Side-chain swaps in a minibinder against phage tail assembly chaperone G

The target, phage tail assembly chaperone G from the Bacillus subtilis group: MIEIKLRINGEDKEFTQDFVPLTLHKKALELEKYAATVNANDVEEMDKLLDKRFSLITAAFDKQFTKDELKKGFNALTAKDTFYDIIYVGLLNHPTREEIKELESKQADELGKLIAKAMETNQNN

The starting 90-residue binder: MSRAERELREALEIVEKEIEKIERSSSSTATGIKEFKDIKKDVKARFRRAGLRYYDSLFENSGFPHVKRQQLLLLKTVRIALEFILAMRS

This is the structural model for those sequences.
Amino acid sequence: MIEIKLRINGEDKEFTQDFVPLTLHKKALELEKYAATVNANDVEEMDKLLDKRFSLITAAFDKQFTKDELKKGFNALTAKDTFYDIIYVGLLNHPTREEIKELESKQADELGKLIAKAMETNQNN
Amino acid sequence: MSRAERELREALEIVEKEIEKIERSSSSTATGIKEFKDIKKDVKARFRRAGLRYYDSLFENSGFPHVKRQQLLLLKTVRIALEFILAMRS
């Protein structure tokens, strides 16, 4: 299930979607291949990428809101997290933000154990 | 320079170049999954040839190879290990 909160005409509205057709998954993959070619320092290319992401999100919610309503009602303060949760987790099956934090913590713990072991070896010399 | 030290310095160069390549992309979806797996295998083998088999566990926690952030997590963790080991040997 994907969800989004938008401010439309001064009111906060919540939209949900529990069905994503395979064609949208394919479109998300195609957009990601396009994103890999975008120059992050080129404002026009980045703006075009952003516009394509808005179109994808509007389609993913079965046009329960227009692209213009999405652009105007989208909370810029949480935009990066919202893009990730909808496009990458919802459409592309990436790990959730919490799963990423768990993996990062696990990797840091493992590195710390290896460093501690190496330091113990040096101390016994 | 010992063979072990040479293996680790070459591994560090390989890892640094791959991190830079991956970070140039604006996508959160990784490209070059086969290339990433080949690099991981190569670097792990260099650790083993340098007598550092007990670092194998750093290479086992890459559950999402298609996710750019996970590729970077592994590579950056390995970079820190290499820098530490090389500092200890100097």

The site had two main parts. A binder loop containing S27, S28 and T29 sat against target E32, A36, Y88 and H94. Binder helices 3 and 4 lay along the target's helical stretch from I100 to N122, and the loop between them reached target H94 and P95. Nothing here was measured in a lab; the structures and binding effects are all computed predictions.

Each trial was compared with the baseline, meaning the best design so far. Swaps are always in the binder, and their contact partners are target residues.

Trial 1 was S28G, at a loop serine that touched target Y88 and made a backbone hydrogen bond to E32. The model said it strengthened the interface, so it became the baseline. The glycine backbone bonded to both E32 and Y88, and binder S26 gained contacts with A35 and R53. Removing the side chain probably let the loop settle closer.

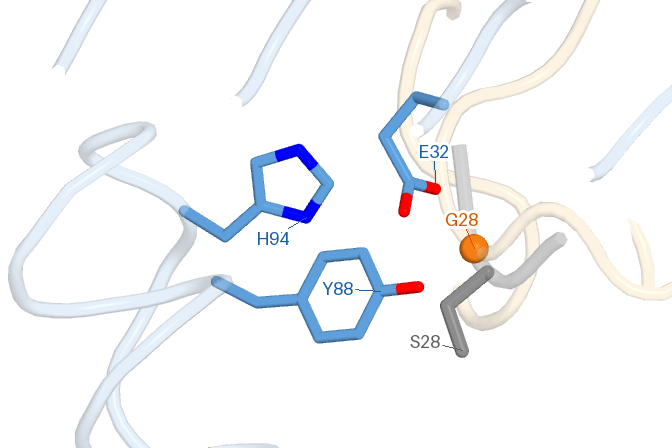
S28G beside target E32, Y88 and H94, with the old side chain gray, the new orange and target residues blue. These views use one predicted model apiece and draw its polar contacts as dashes; the text goes by what most predictions agree on, which may be fewer bonds.

Trial 2, F84V, shortened a helix 4 residue resting on target I115 and M119. It was expected to leave binding as it was, and the baseline stayed. Valine kept only I115, suggesting that the ring's extra reach was dispensable.

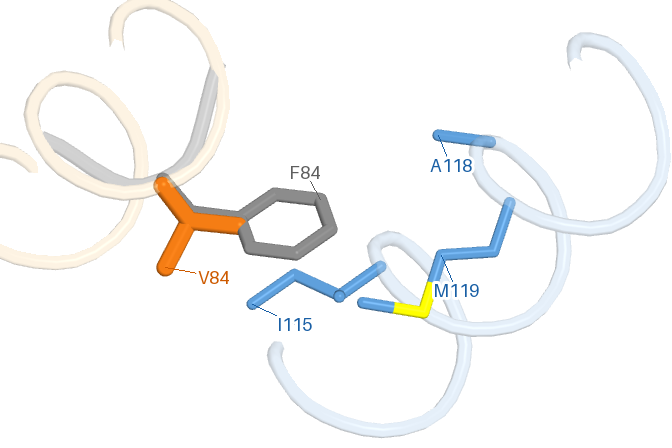
F84V with target I115, A118 and M119.

Trial 3 was I80V, on helix 4 against target L111. Introducing it left predicted affinity about the same, and it was not kept. Valine still reached L111, so the missing methyl apparently mattered little.

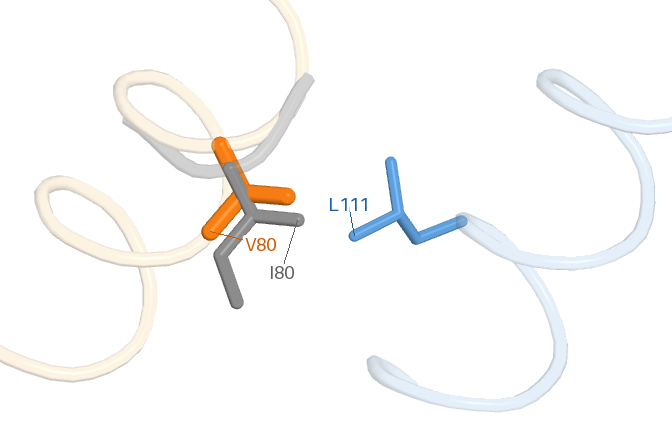
I80V beside target L111.

Trial 4, T77L, replaced a helix 4 threonine touching target Q107 and L111. Variant and baseline were predicted to bind about equally, so threonine stayed. Leucine met the same partners, implying that the hydroxyl was not required.

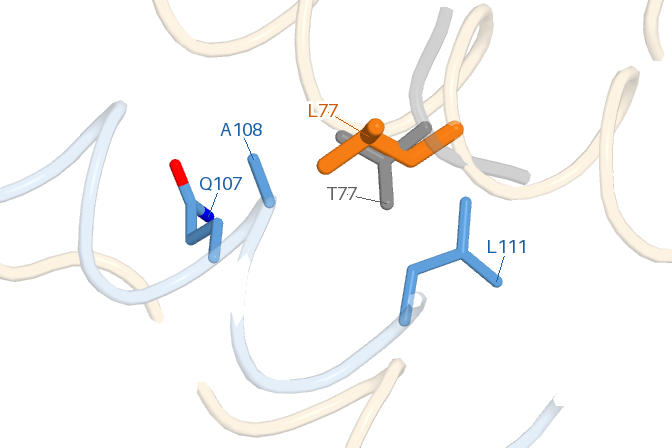
T77L with target Q107, A108 and L111.

Trial 5 combined V67E, R69E and Q70E. Loop residue V67 lay against target H94 and P95, while on helix 4, R69 touched Y84 and Q70 grazed L103. The model said the set greatly weakened the interface, and it was dropped. The variant could not be placed reliably. Three clustered carboxylates may suit this partly nonpolar surface poorly, but no single swap can be blamed.

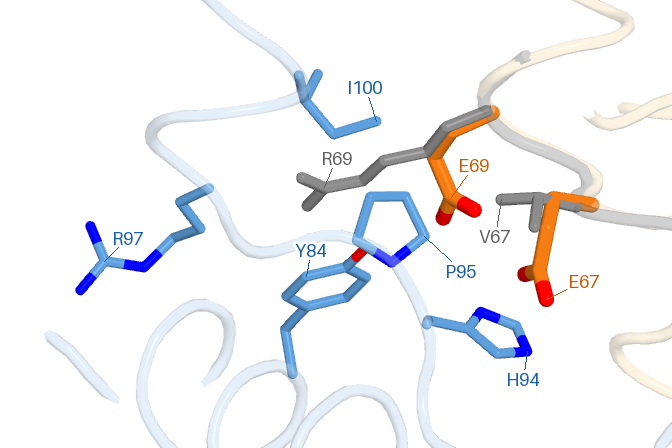
V67E and R69E laid onto the earlier design's pose, near target Y84, H94, P95 and I100.

Trial 6, R24M, changed a helix 1 arginine that only brushed target A40. Binding was expected to stay about level, and arginine remained. Methionine brushed A40 too, consistent with a peripheral position.

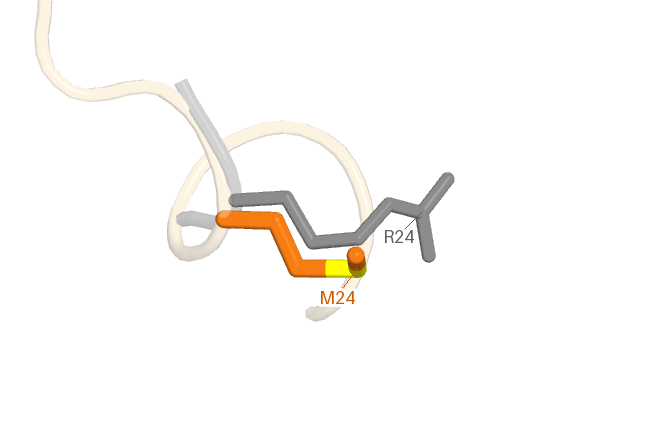
R24M, with no target residue close enough to draw.

Trial 7 was G28I, where the glycine backbone bonded to target E32 and Y88. Introducing it decreased predicted affinity, so glycine stayed. Isoleucine hardly reached E32, and binder T29 lost its backbone bond to that glutamate. A branched side chain probably crowded the loop.

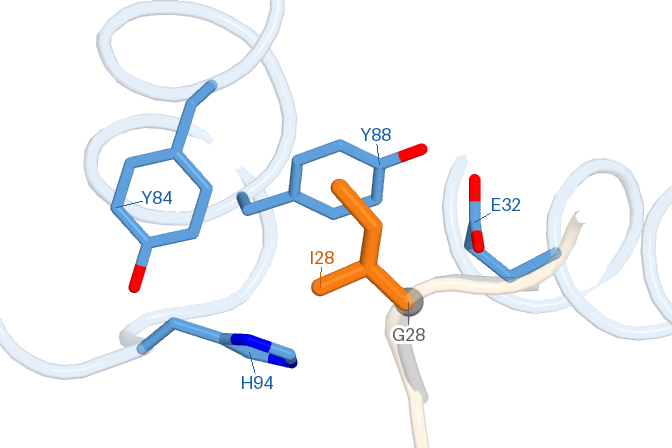
G28I with target E32, Y84, Y88 and H94.

Trial 8 combined S26M, N61Q and R69I. Loop residue S26 touched target A35 and bonded through its backbone to R53, loop residue N61 had no stable partner, and R69 touched Y84. The variant was predicted to bind more weakly than the baseline and was set aside. I69 met I100, but neither M26 nor Q61 held a contact, and binder S27 and G28 lost their bonds to E32. That loss may explain the result, though the swaps were not separated.

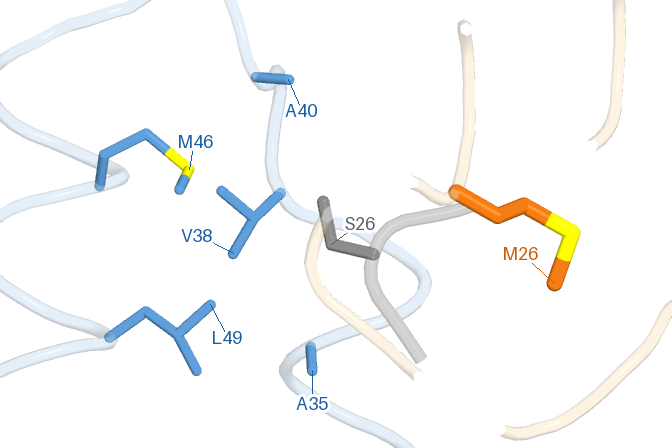
S26M near target A35, V38, A40, M46 and L49.

Trial 9, R69Y, replaced the arginine lying against target Y84. The model said the interface stayed about as strong, and the baseline held. Tyrosine touched I100 and E104 and hydrogen-bonded to the latter, apparently an even trade.

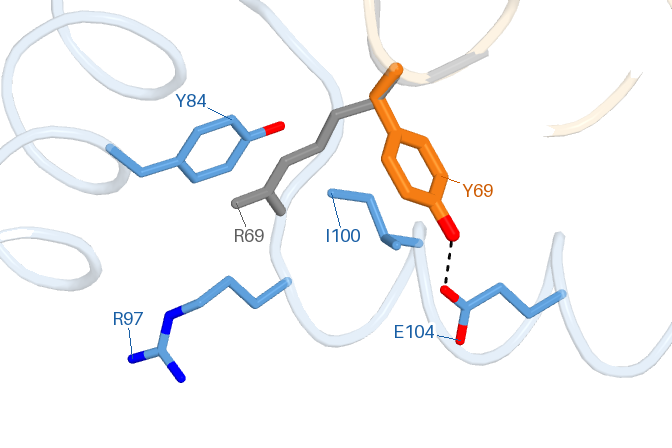
R69Y with target Y84, R97, I100 and E104.

Trial 10, S26Q, lengthened the loop residue contacting target A35 and R53. It was expected to improve binding and joined the baseline. Glutamine kept both contacts and added V38, A40, M46 and L49. Its longer side chain probably covered a nonpolar patch that serine left mostly open.

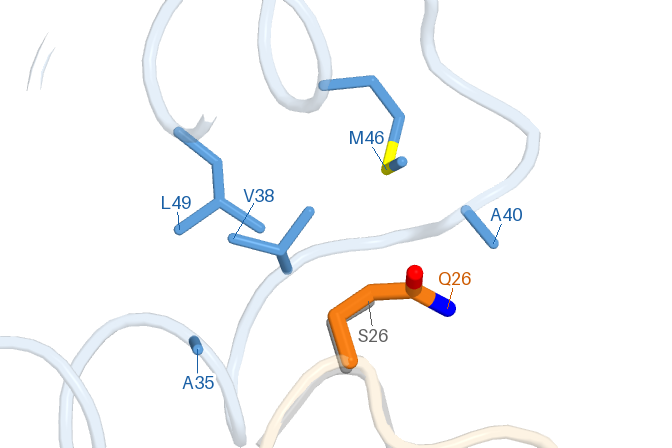
S26Q near target A35, V38, A40, M46 and L49.

Trial 11, Q26M, replaced that glutamine on the same patch. Introducing it sharply decreased predicted affinity, so glutamine stayed. No dependable binding geometry emerged. Methionine has similar reach and looks suited to nonpolar neighbors, so the amide may matter, though the contacts do not show how.

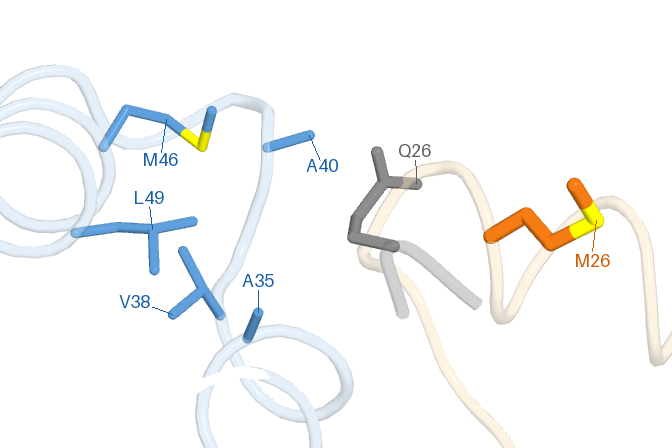
Q26M near target A35, V38, A40, M46 and L49.

Trial 12 was V67H, at the loop valine against target H94 and P95. The variant was predicted to bind more weakly than the baseline and was dropped. Histidine kept both partners and added a hydrogen bond to H94, but binder S27, G28 and T29 each lost a bond to E32. The larger ring may have displaced that neighboring loop.

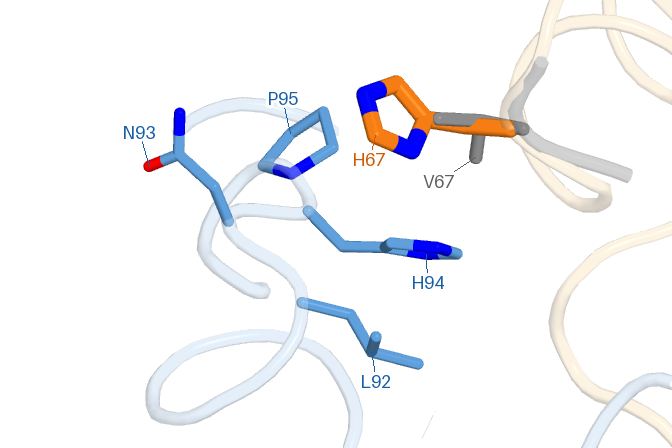
V67H with target L92, N93, H94 and P95.

Trial 13, Y54K, changed a helix 3 tyrosine resting on target L114 and K117. The model said interface strength was essentially intact, and the baseline did not change. Lysine only skimmed L114 and A118, suggesting that the aromatic contact had contributed little.

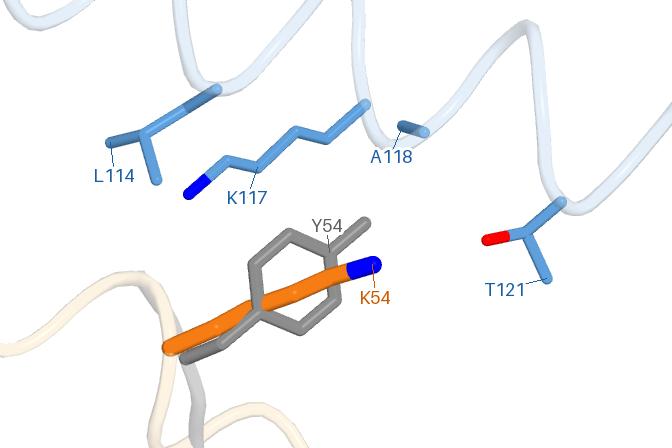
Y54K with target L114, K117, A118 and T121.

Trial 14, L74S, replaced a helix 4 leucine that just grazed target Q107. It was expected to weaken binding greatly and was not kept. Serine had no lasting partner, and binder S27 and G28 lost bonds to E32. The leucine may support the binder's own fold, positioning that loop indirectly.

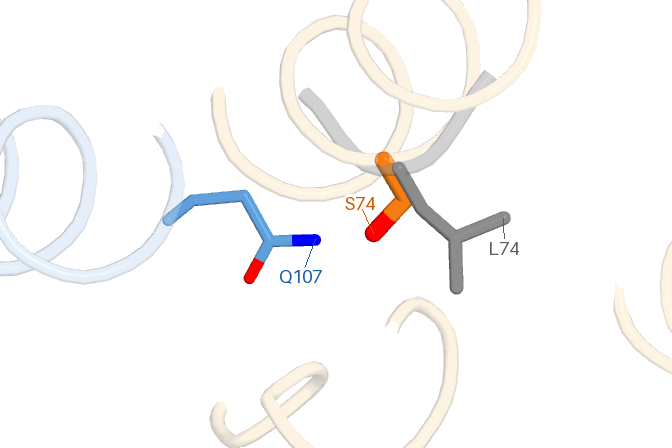
L74S beside target Q107.

Trial 15 combined Y54E, Q70A and L73S. Y54 touched target L114 and K117, Q70 brushed I100 and L103, and L73 on helix 4 lay against L103, E104 and Q107. Introducing the set increased predicted affinity, and all three entered the baseline. E54 kept L114, A70 grazed L103, and S73 hydrogen-bonded to Q107. Binder L58 gained contact with E110, while a backbone bond to Q107 passed from binder L58 to N61. A small polar partner may suit the Q107 amide, but the credit belongs to the whole set.

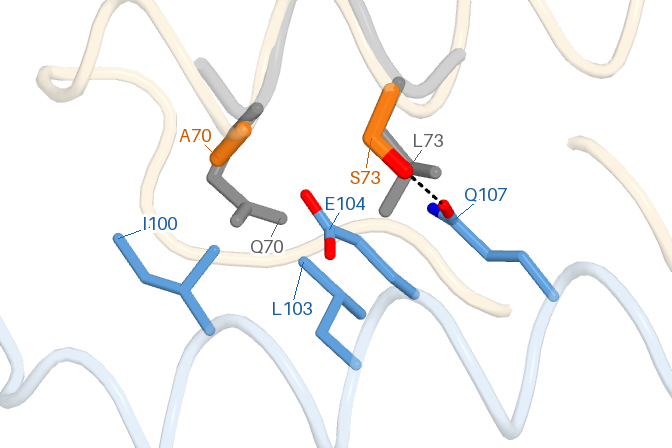
L73S and Q70A with target I100, L103, E104 and Q107.

Trial 16 combined S27V, G28Y and L58N. S27 bonded to target E32 and touched A35 and A36, G28 bonded to E32 and Y88, and L58 on helix 3 sat against E110, L111 and L114. The variant was predicted to bind far more weakly than the baseline and was discarded. V27 kept its neighbors without the hydrogen bonds, Y28 traded its backbone bonds for contact with K80, Y84 and Y88, and N58 retained only L114. Lost loop bonds and lost nonpolar packing could both have contributed.

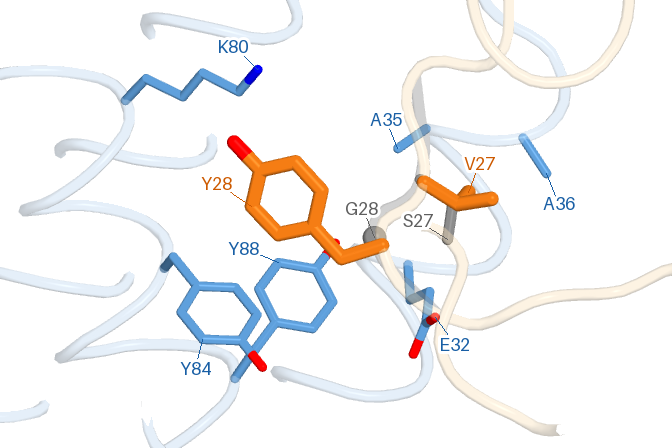
S27V and G28Y with target E32, A35, A36, K80, Y84 and Y88.

Trial 17 repeated G28I on the updated baseline, where glycine still bonded to target E32 and Y88. The model said it weakened the interface, so glycine remained. Isoleucine leaned on Y84 and Y88 but made neither backbone bond, and binder Q26 lost L49. Added packing apparently could not replace a close backbone approach.

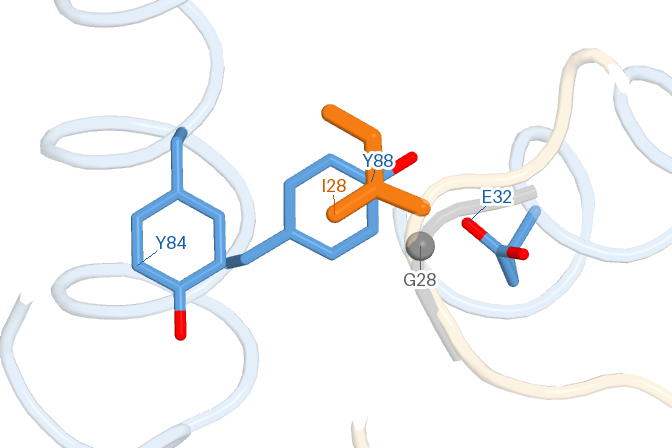
G28I with target E32, Y84 and Y88.

Trial 18 repeated F84V, with the ring now touching target I115, A118 and M119. It was expected to leave binding about the same, and phenylalanine stayed. Valine kept I115 while binder M88 picked up M119, perhaps compensating.

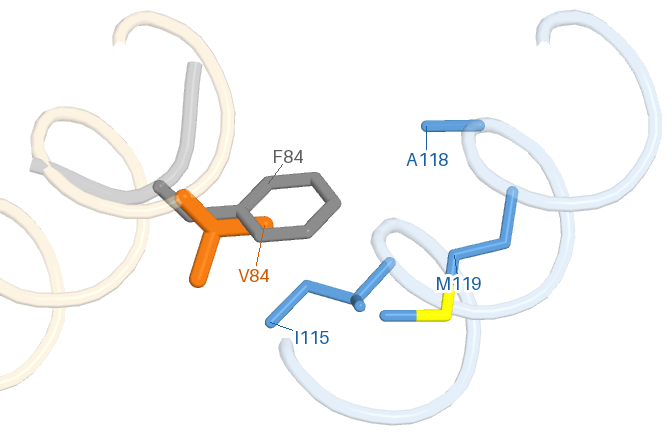
F84V with target I115, A118 and M119.

The best design carried S26Q, S28G, Y54E, Q70A and L73S. It had a confidently modelled interface and ranked far above the start.

Its sequence: MSRAERELREALEIVEKEIEKIERSQSGTATGIKEFKDIKKDVKARFRRAGLREYDSLFENSGFPHVKRAQLSLLKTVRIALEFILAMRS

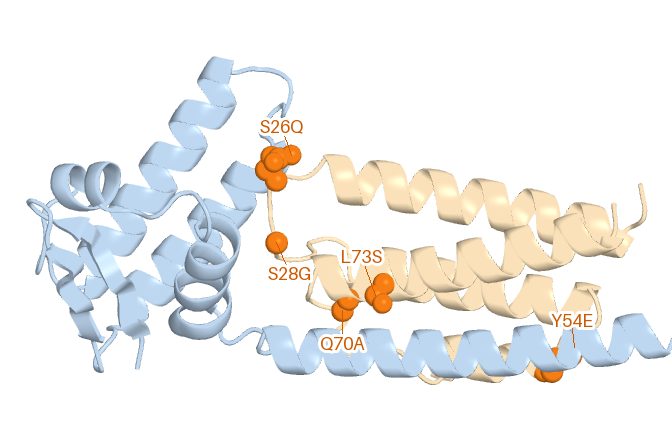
The final complex, with the target pale blue, the binder pale orange and side chains that differ from the start as orange spheres.

For this target, the predictions favor a binder loop held close to target E32, with hydrogen bonds from S27, G28 and T29. They prefer glycine at binder position 28 and glutamine at 26, over the target patch of A35, V38, A40, M46 and L49. They also favor keeping binder V67 against target H94 and P95, and keeping binder L74 despite its minimal direct contact.

Along the target's helical stretch, the favored design covers L111, L114 and I115 with nonpolar binder residues L58, I80 and F84, and offers S73 to target Q107, a swap supported only together with E54 and A70. Binder positions 24, 54, 69, 77, 80 and 84 tolerated the single swaps tried. The predictions argue against bulk at 28, methionine at 26, histidine at 67, serine at 74 and an acidic cluster at 67, 69 and 70, and against gaining a local contact at the cost of the hydrogen bonds to target E32.